Designing a minibinder against a Sel1 repeat protein

The target was a Sel1 repeat protein from the Sinorhizobium/Ensifer group: MIRNTIGKLKTILTPRPSATNISPRLLELATSGNVDAQAKLAEIYFNDGGEEHYAASLHWNRQAARQGHPAAQARLVTIYQRGLGVERDPQEASRWLRSIGQPRPRHEPGHAVSGKIAKQEA

The starting minibinder had 67 residues: SRAEAIERFNRVFMEYSRYNFADGREFSDFDIAAFDLYAAAQLSPGSVDRAELERFADEMERRLRAR

The predicted pose of the binder on its target:
């Protein structure tokens, strides 16, 4: 099987049109919810820089940070404080600063299904 | 050791960052570099320089004392 693997890899990489060579396995793990993969993927995008990459970094950092990943939480402080790929939001940066290093992530990702704000407002 | 330097840096970093927000101060270039070092220390601890970690922790402590 000489080149069939490349076709599958391109399919996995398509949702991220970055110029970097993101590992398809890393992307699969991050998409399945693996917190370390999410943080690593977010770091790759952050280090590459630029508006598109910062927006992708924000997306993956938010997933990992909600699961309590301290490096992702620290990156969110920088992202929101400087407005990297998102409108500057110092209050959100402060919230993530207070979360850094916490070993028990109780927060749910907000469920992509509906963004259940009703439960969180109570 | 490098692990001990990371642990110390993390403790000082959290205290330093808390004081900066309590004072209402904006993040400086030094602060941003400290956040970046913190993230690198968690994701790639083998790639962070022990002397750099100690230097950042010392500087943050100095700034805390100067308050």
């Amino acid at each position: 099987m000489i080149r069939n693997t490349i076709g599958k890899l391109k399919t996995i990489l398509t949702p991220r049109p970055s110029a970097t060579n993101i590992s398809p396995r890393l992307l699969e793990l991050a998409t399945s919810g693996n917190v370390d993969a999410q943080a690593k993927l977010a770091e790759i995008y952050f280090n590459d820089g630029g508006e598109e990459h910062y927006a992708a970094s924000l997306h993956w950092n938010r997933q990992a940070a909600r699961q309590g990943h301290p490096a992702a939480q620290a990156r969110l402080v920088t992202i929101y404080q400087r407005g990297l790929g998102v409108e500057r939001d110092p209050q959100e940066a402060s919230r993530w600063l207070r979360s850094i290093g916490q070993p028990r992530p109780r927060h749910e990702p907000g469920h992509a299904v509906s963004g259940k704000i009703a439960k969180q407002e109570a | 050791s490098r692990a001990e330097a990371i642990e110390r840096f993390n403790r000082v970093f959290m205290e330093y960052s808390r004081y900066n927000f309590a004072d209402g101060r904006e993040f400086s270039d030094f602060d941003i570099a400290a956040f970046d070092l913190y993230a690198a220390a968690q994701l790639s601890p083998g790639s962070v320089d022990r002397a750099e970690l100690e230097r950042f922790a010392d500087e943050m402590e100095r700034r805390l004392r100067a308050r």

The site lay mostly on target helices. Pro70, Ala71, Ala74, Val77, Leu97 and Ile100 offered nonpolar surface, accompanied by the charged Glu43, Arg75, Arg82 and Arg98. The binder faced it with helix 1, helix 2 and the loop between them. However plausible they seem, all structures and binding effects described here were predicted, not measured. Each design was made from, and compared with, the best sequence so far, called the template. Swaps always refer to binder residues.

1. The swap p.Asp29Leu replaced a helix 2 aspartate that had no stable contact with the target. The design was inferior by the score. No reliable bound arrangement emerged, so there were no new contacts from which to read a cause.

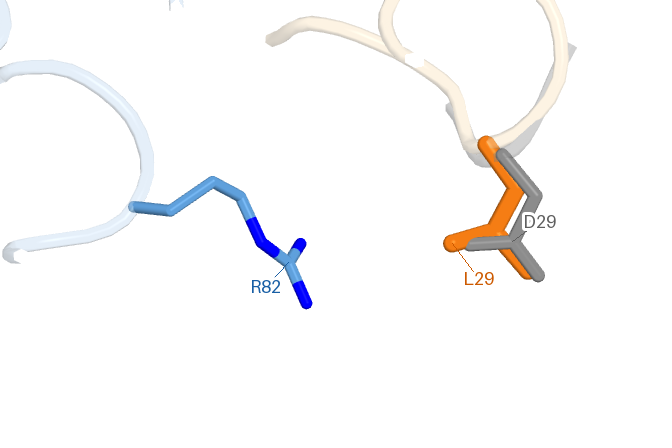
The swap p.Asp29Leu near target Arg82, with the old side chain in gray, the new one in orange and the target's residues in blue. Here and below, any dashes link polar atoms that lie close in one sampled model; the text counts only contacts that most of the models share.

2. In p.Tyr38Leu, leucine replaced a helix 2 tyrosine that rested against target Pro70 and Ala74. The modelled interaction got much weaker, and the binder could not be placed with confidence. The broad ring probably covered these small nonpolar residues in a way that the shorter, branched leucine could not.

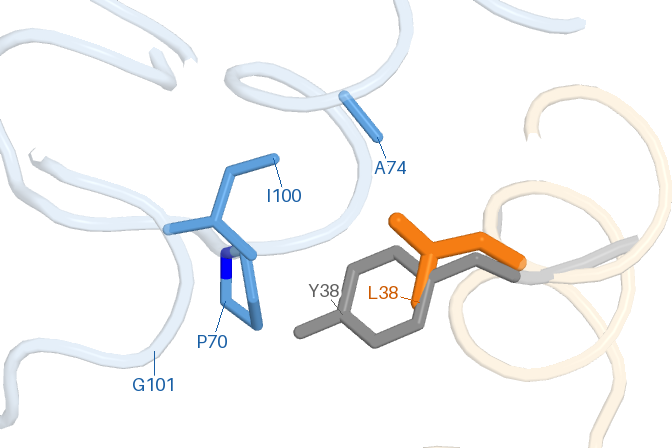
The p.Tyr38Leu variant laid onto the earlier pose, with target Pro70, Ala74, Ile100 and Gly101.

3. On helix 1, p.Phe21Val shrank a side chain that lay against target Leu97. This design was superior by the score and became the template. Valine still reached Leu97, which suggested that the aromatic ring was more bulk than this spot comfortably held.

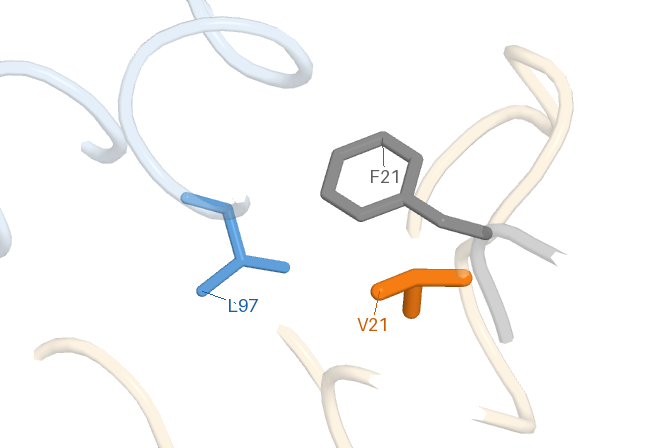
The swap p.Phe21Val beside target Leu97, with the old binder laid onto the new pose.

4. The swap p.Ser17Phe enlarged a helix 1 serine that only grazed target Leu97. The modelled interaction weakened. Phenylalanine did pack against Leu97, and binder Glu26 gained a salt bridge to target Arg88. However, binder Phe27 lost target Ala93 and Ser94, and binder Asp36 lost target Thr78. The ring may have won its own contact by nudging the rest of the interface aside.

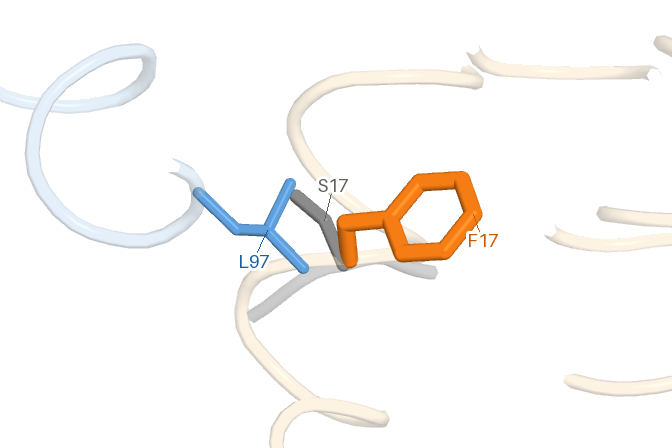
The swap p.Ser17Phe next to target Leu97.

5. With p.Phe35Trp, a larger ring replaced the helix 2 phenylalanine that sat on target Val77 and Leu97. By the score, the result was inferior. Tryptophan kept those partners, but binder Asp36 no longer packed against target Thr78, hinting that the indole crowded this part of the interface.

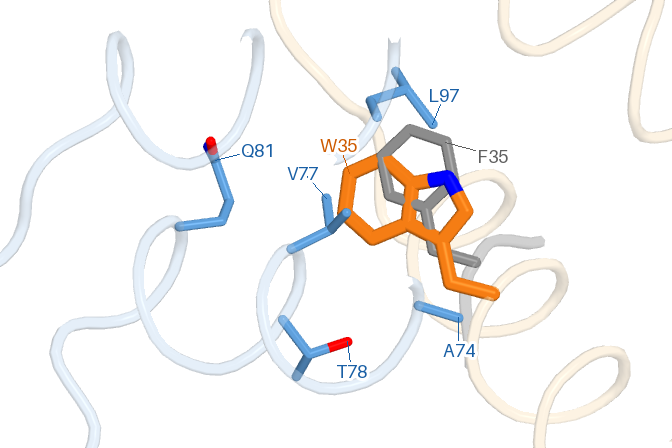
The swap p.Phe35Trp among target Ala74, Val77, Thr78, Gln81 and Leu97.

6. The same phenylalanine, in contact with target Val77 and Leu97, was changed by p.Phe35Leu. The modelled interaction got much stronger, and the swap was carried forward. Leucine settled against target Ala74 and Val77, where a smaller aliphatic group probably fitted better than either ring. Binder Asp36 lost its packing with target Thr78 here too, so that loss alone could not explain the tryptophan result.

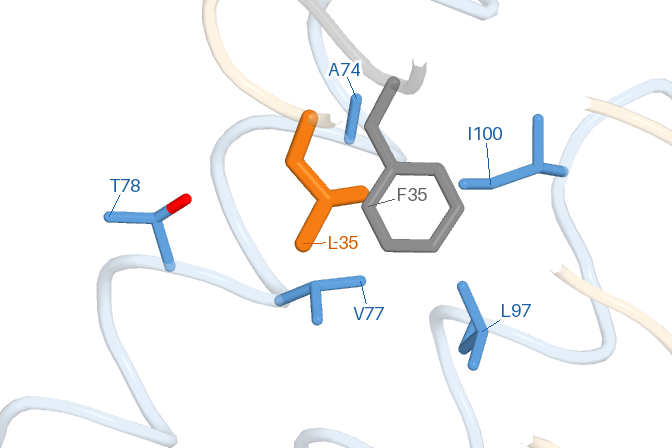
The swap p.Phe35Leu among target Ala74, Val77, Thr78, Leu97 and Ile100.

7. Near the start of helix 1, p.Arg2Asn replaced an arginine with no persistent target partner. The design was about level with the template and was not kept. Asparagine found no partner either, as expected of a position outside the interface.

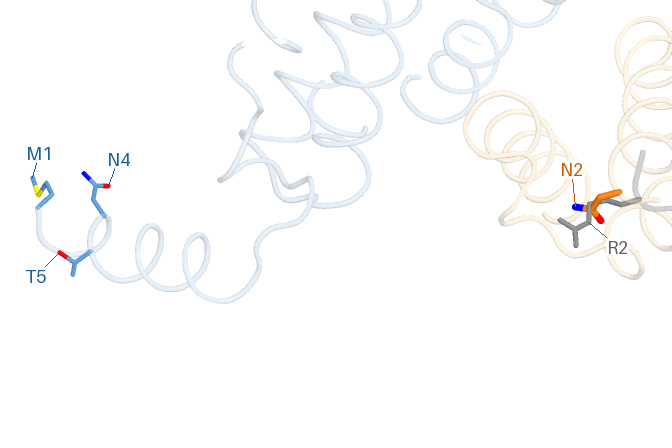
The swap p.Arg2Asn, drawn with target Met1, Asn4 and Thr5.

8. The swap p.Leu43Ala trimmed a helix 2 leucine nestled against target Ala39, Glu43 and Ala71. It proved inferior by the score. Alanine only brushed Glu43 and Ala71, although binder Gln42 picked up target Pro70. A methyl group was apparently too short to fill the space that leucine had occupied.

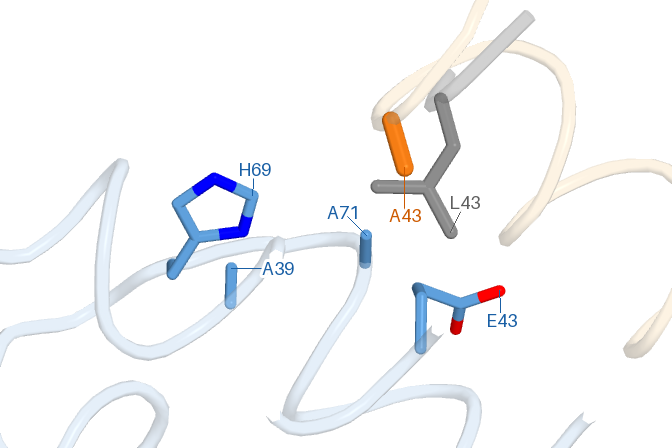
The swap p.Leu43Ala facing target Ala39, Glu43, His69 and Ala71.

9. The design p.Arg2Pro + p.Phe13Gln + p.Asp23Asn altered helix 1. Phe13 had leaned on target Ile100, while Arg2 and Asp23 had no lasting target contacts. The modelled interaction was essentially unchanged, and the template stayed. None of the new residues engaged the target steadily, but binder Leu35 gained target Leu97. The Phe13 contact seemed dispensable, though compensation within the group remained possible.

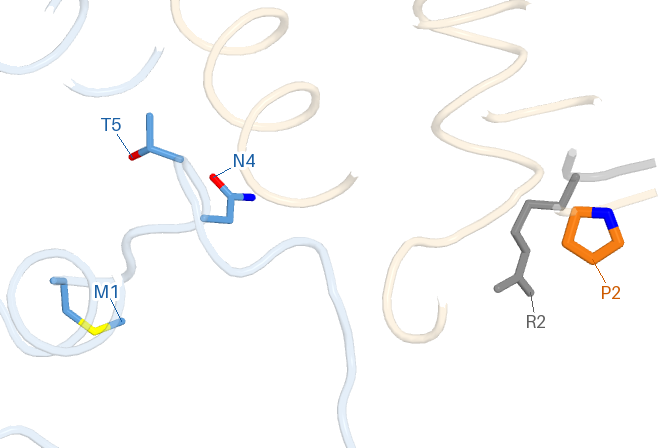
The swap p.Arg2Pro, drawn with target Met1, Asn4 and Thr5.

10. In p.Leu43Tyr, an aromatic side chain replaced the leucine touching target Ala39, Glu43 and Ala71. This design was far inferior by the score. Tyrosine retained those partners, added target His69 and hydrogen bonded to the backbone of target Ala39. The contacts did not explain the drop; perhaps the long, rigid ring fitted only with strain.

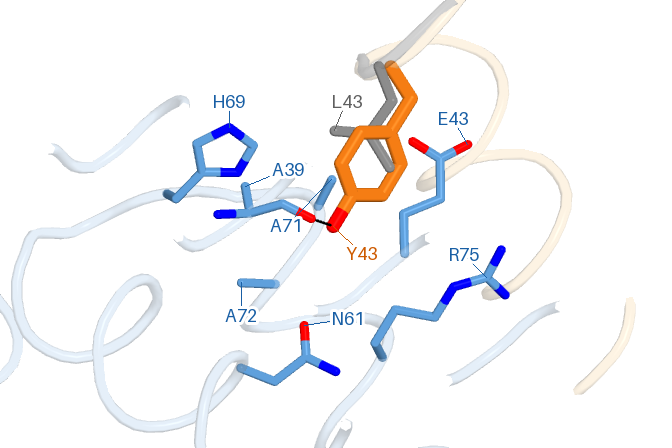
The swap p.Leu43Tyr with nearby target residues, including Ala39, Glu43, His69 and Ala71.

11. The design p.Ser17Val + p.Asn20Leu + p.Phe27Leu changed the residues around target Leu97. In the template, Ser17 now packed against it and Asn20 skimmed it from helix 1, while Phe27 in the loop lay on target Val77, Gln81 and Leu97. The modelled interaction got stronger, and all three swaps entered the template. Val17 reached target Ile100 as well as Leu97, whereas Leu20 and Leu27 touched the old partners only lightly. Compact nonpolar packing at position 17 was a plausible contributor, but no swap was tested alone.

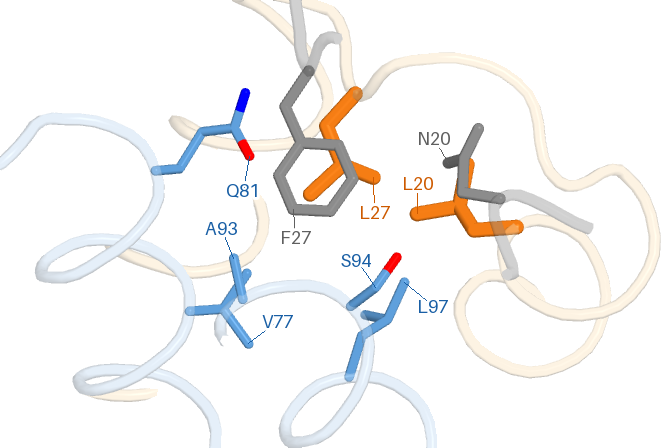
The swaps p.Phe27Leu and p.Asn20Leu with target Val77, Gln81, Ala93, Ser94 and Leu97.

12. In the loop after helix 2, p.Ser44Arg replaced a serine in faint contact with target Glu43. By the score it was roughly a tie, so serine stayed. Arginine formed a salt bridge with Glu43 but also approached the positive target Arg75, and attraction and repulsion may have cancelled.

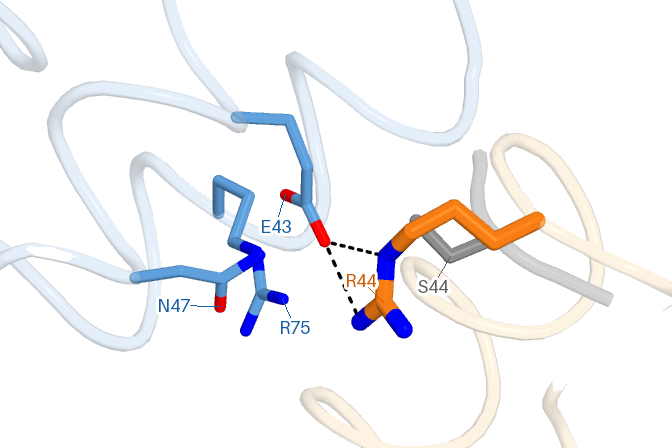
The swap p.Ser44Arg near target Glu43, Asn47 and Arg75.

13. The swap p.Val21Glu put a charge where valine touched target Leu97 and Arg98. The modelled interaction held about steady, and valine was retained. Glutamate packed against Arg98 without a salt bridge and gave up Leu97. This suggested that the earlier gain at position 21 owed more to removing the ring than to valine itself.

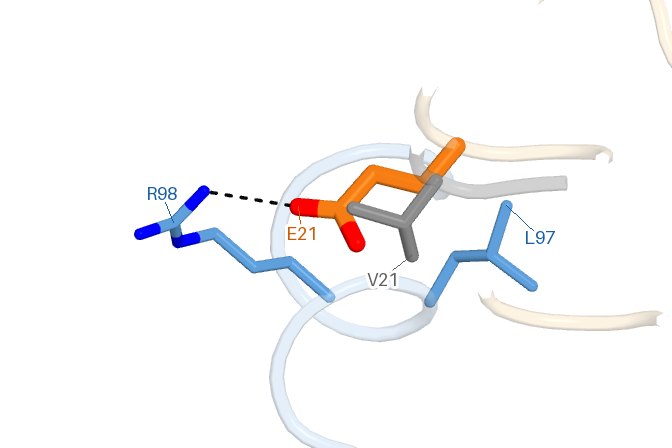
The swap p.Val21Glu beside target Leu97 and Arg98.

14. The design p.Val21Tyr + p.Ala39Trp + p.Ala40Glu involved both interface helices. Binder Val21 had contacted target Leu97 and Arg98, binder Ala39 sat against target Ala71 and Arg75, and binder Ala40 grazed target Glu43 and Arg75. The combination was far inferior by the score. Tyr21 kept its partners, Trp39 added target Glu43, and Glu40 made no stable contact. Elsewhere, binder Asp29 lost a salt bridge to target Arg82, binder Ile32 lost target Thr78, and binder Leu43 lost target Ala39. Tryptophan may have levered helix 2 away, though the swaps were not separated.

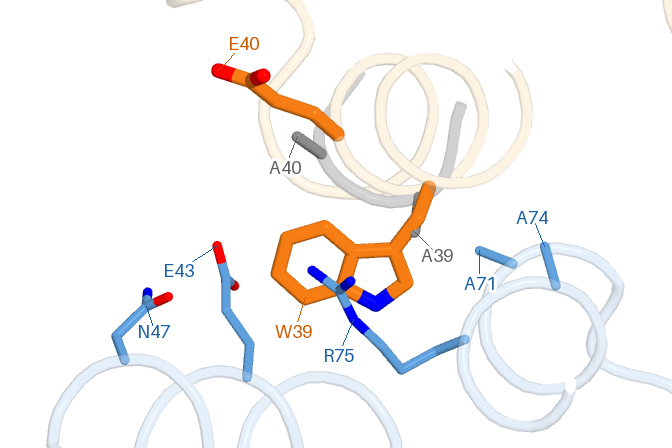
The swaps p.Ala39Trp and p.Ala40Glu with target Glu43, Asn47, Ala71, Ala74 and Arg75.

15. Acidic residues were introduced by p.Val17Glu + p.Val21Glu + p.Leu43Asp. Val17 had touched target Leu97 and Ile100, Val21 target Leu97 and Arg98, and Leu43 target Ala39, Glu43 and Ala71. A much weaker modelled interaction resulted. Glu17 kept its partners, while Glu21 kept only Arg98. Asp43 sat near the like-charged target Glu43 and paired with target Arg75, which lost its salt bridge to binder Asp36; binder Ser44 gained a hydrogen bond to Glu43. Since p.Val21Glu alone had been neutral, charge at position 17, 43 or both was the likelier cause.

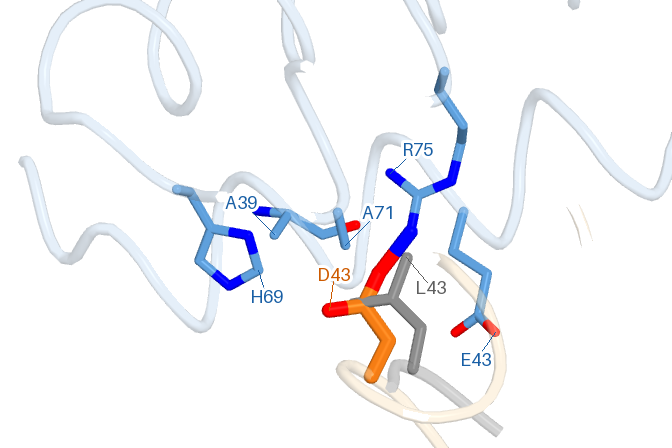
The swap p.Leu43Asp facing target Ala39, Glu43, His69, Ala71 and Arg75.

16. Larger side chains came with p.Leu20Tyr + p.Ala40Met + p.Leu43Trp. Leu20 had brushed target Leu97, Ala40 had skimmed target Glu43 and Arg75, and Leu43 had rested on target Ala39, Glu43 and Ala71. The score rated this design far inferior. Tyr20 had no steady partner, Met40 just reached Arg75, and Trp43 exchanged target Ala71 for Lys40. Binder Val21 also lost target Arg98, and binder Ile32 lost target Thr78. Excess bulk at position 43 would agree with the tyrosine result there, but the other swaps could have contributed.

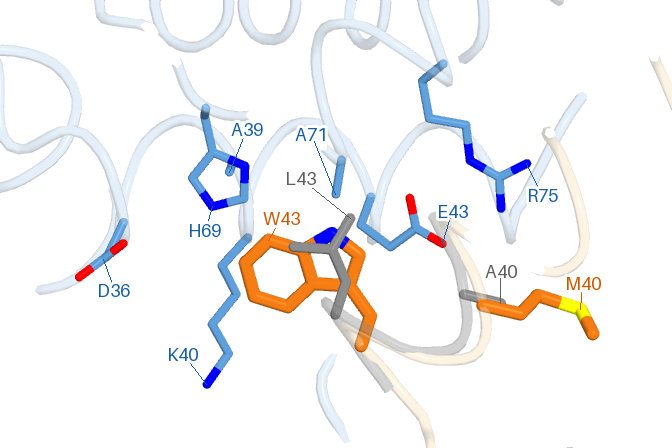
The swaps p.Leu43Trp and p.Ala40Met with target residues including Ala39, Lys40, Glu43, Ala71 and Arg75.

17. The swap p.Leu35Lys replaced the leucine lying against target Ala74, Val77 and Leu97. The modelled interaction became much weaker, and no dependable placement of the binder was found. Burying a charged amine against this nonpolar patch was probably too costly.

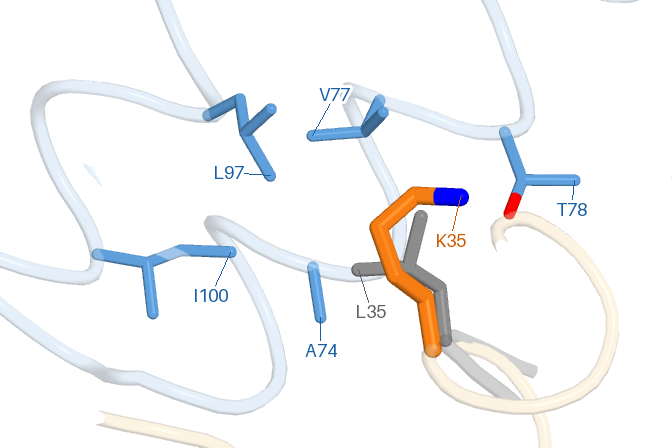
The swap p.Leu35Lys with target Ala74, Val77, Thr78, Leu97 and Ile100.

Design 11 was the best overall and far superior to the start by the score. It carried p.Ser17Val + p.Asn20Leu + p.Phe21Val + p.Phe27Leu + p.Phe35Leu, and its interface was predicted with confidence.

Its sequence was: SRAEAIERFNRVFMEYVRYLVADGRELSDFDIAALDLYAAAQLSPGSVDRAELERFADEMERRLRAR

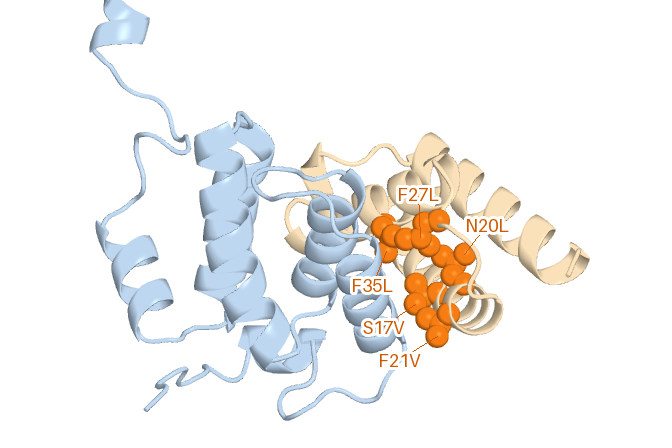
The whole final complex, with the target in pale blue, the binder in pale orange and side chains that differ from the start as orange spheres.

For this target, the predictions favored modestly sized nonpolar side chains over the patch formed by target Ala74, Val77, Leu97 and Ile100. The clearest case was binder position 35, where leucine surpassed phenylalanine, tryptophan and lysine. Binder Met14, Val17 and Val21 covered the Leu97 and Ile100 end, with glutamate also tolerated at 21. Along helix 2, the predictions favored the ring of Tyr38 over target Pro70, Ala71 and Ala74, and leucine at 43 against target Ala39, Glu43 and Ala71. A small residue probably suited binder position 39, although that evidence came from combined swaps.

Polar contacts completed the best model. Binder Asp29 paired with target Arg82, and binder Asp36 paired with target Arg75 while hydrogen bonding to target Thr78. Binder Ile32 packed against target Thr78, Gln81 and Arg82, and binder Gln42 against target Ala71; positions 14, 32, 36 and 42 were never varied. The predictions favored keeping Asp29 and Tyr38, and avoiding phenylalanine at 17 or 21, rings or lysine at 35, and either a very small or an aromatic side chain at 43.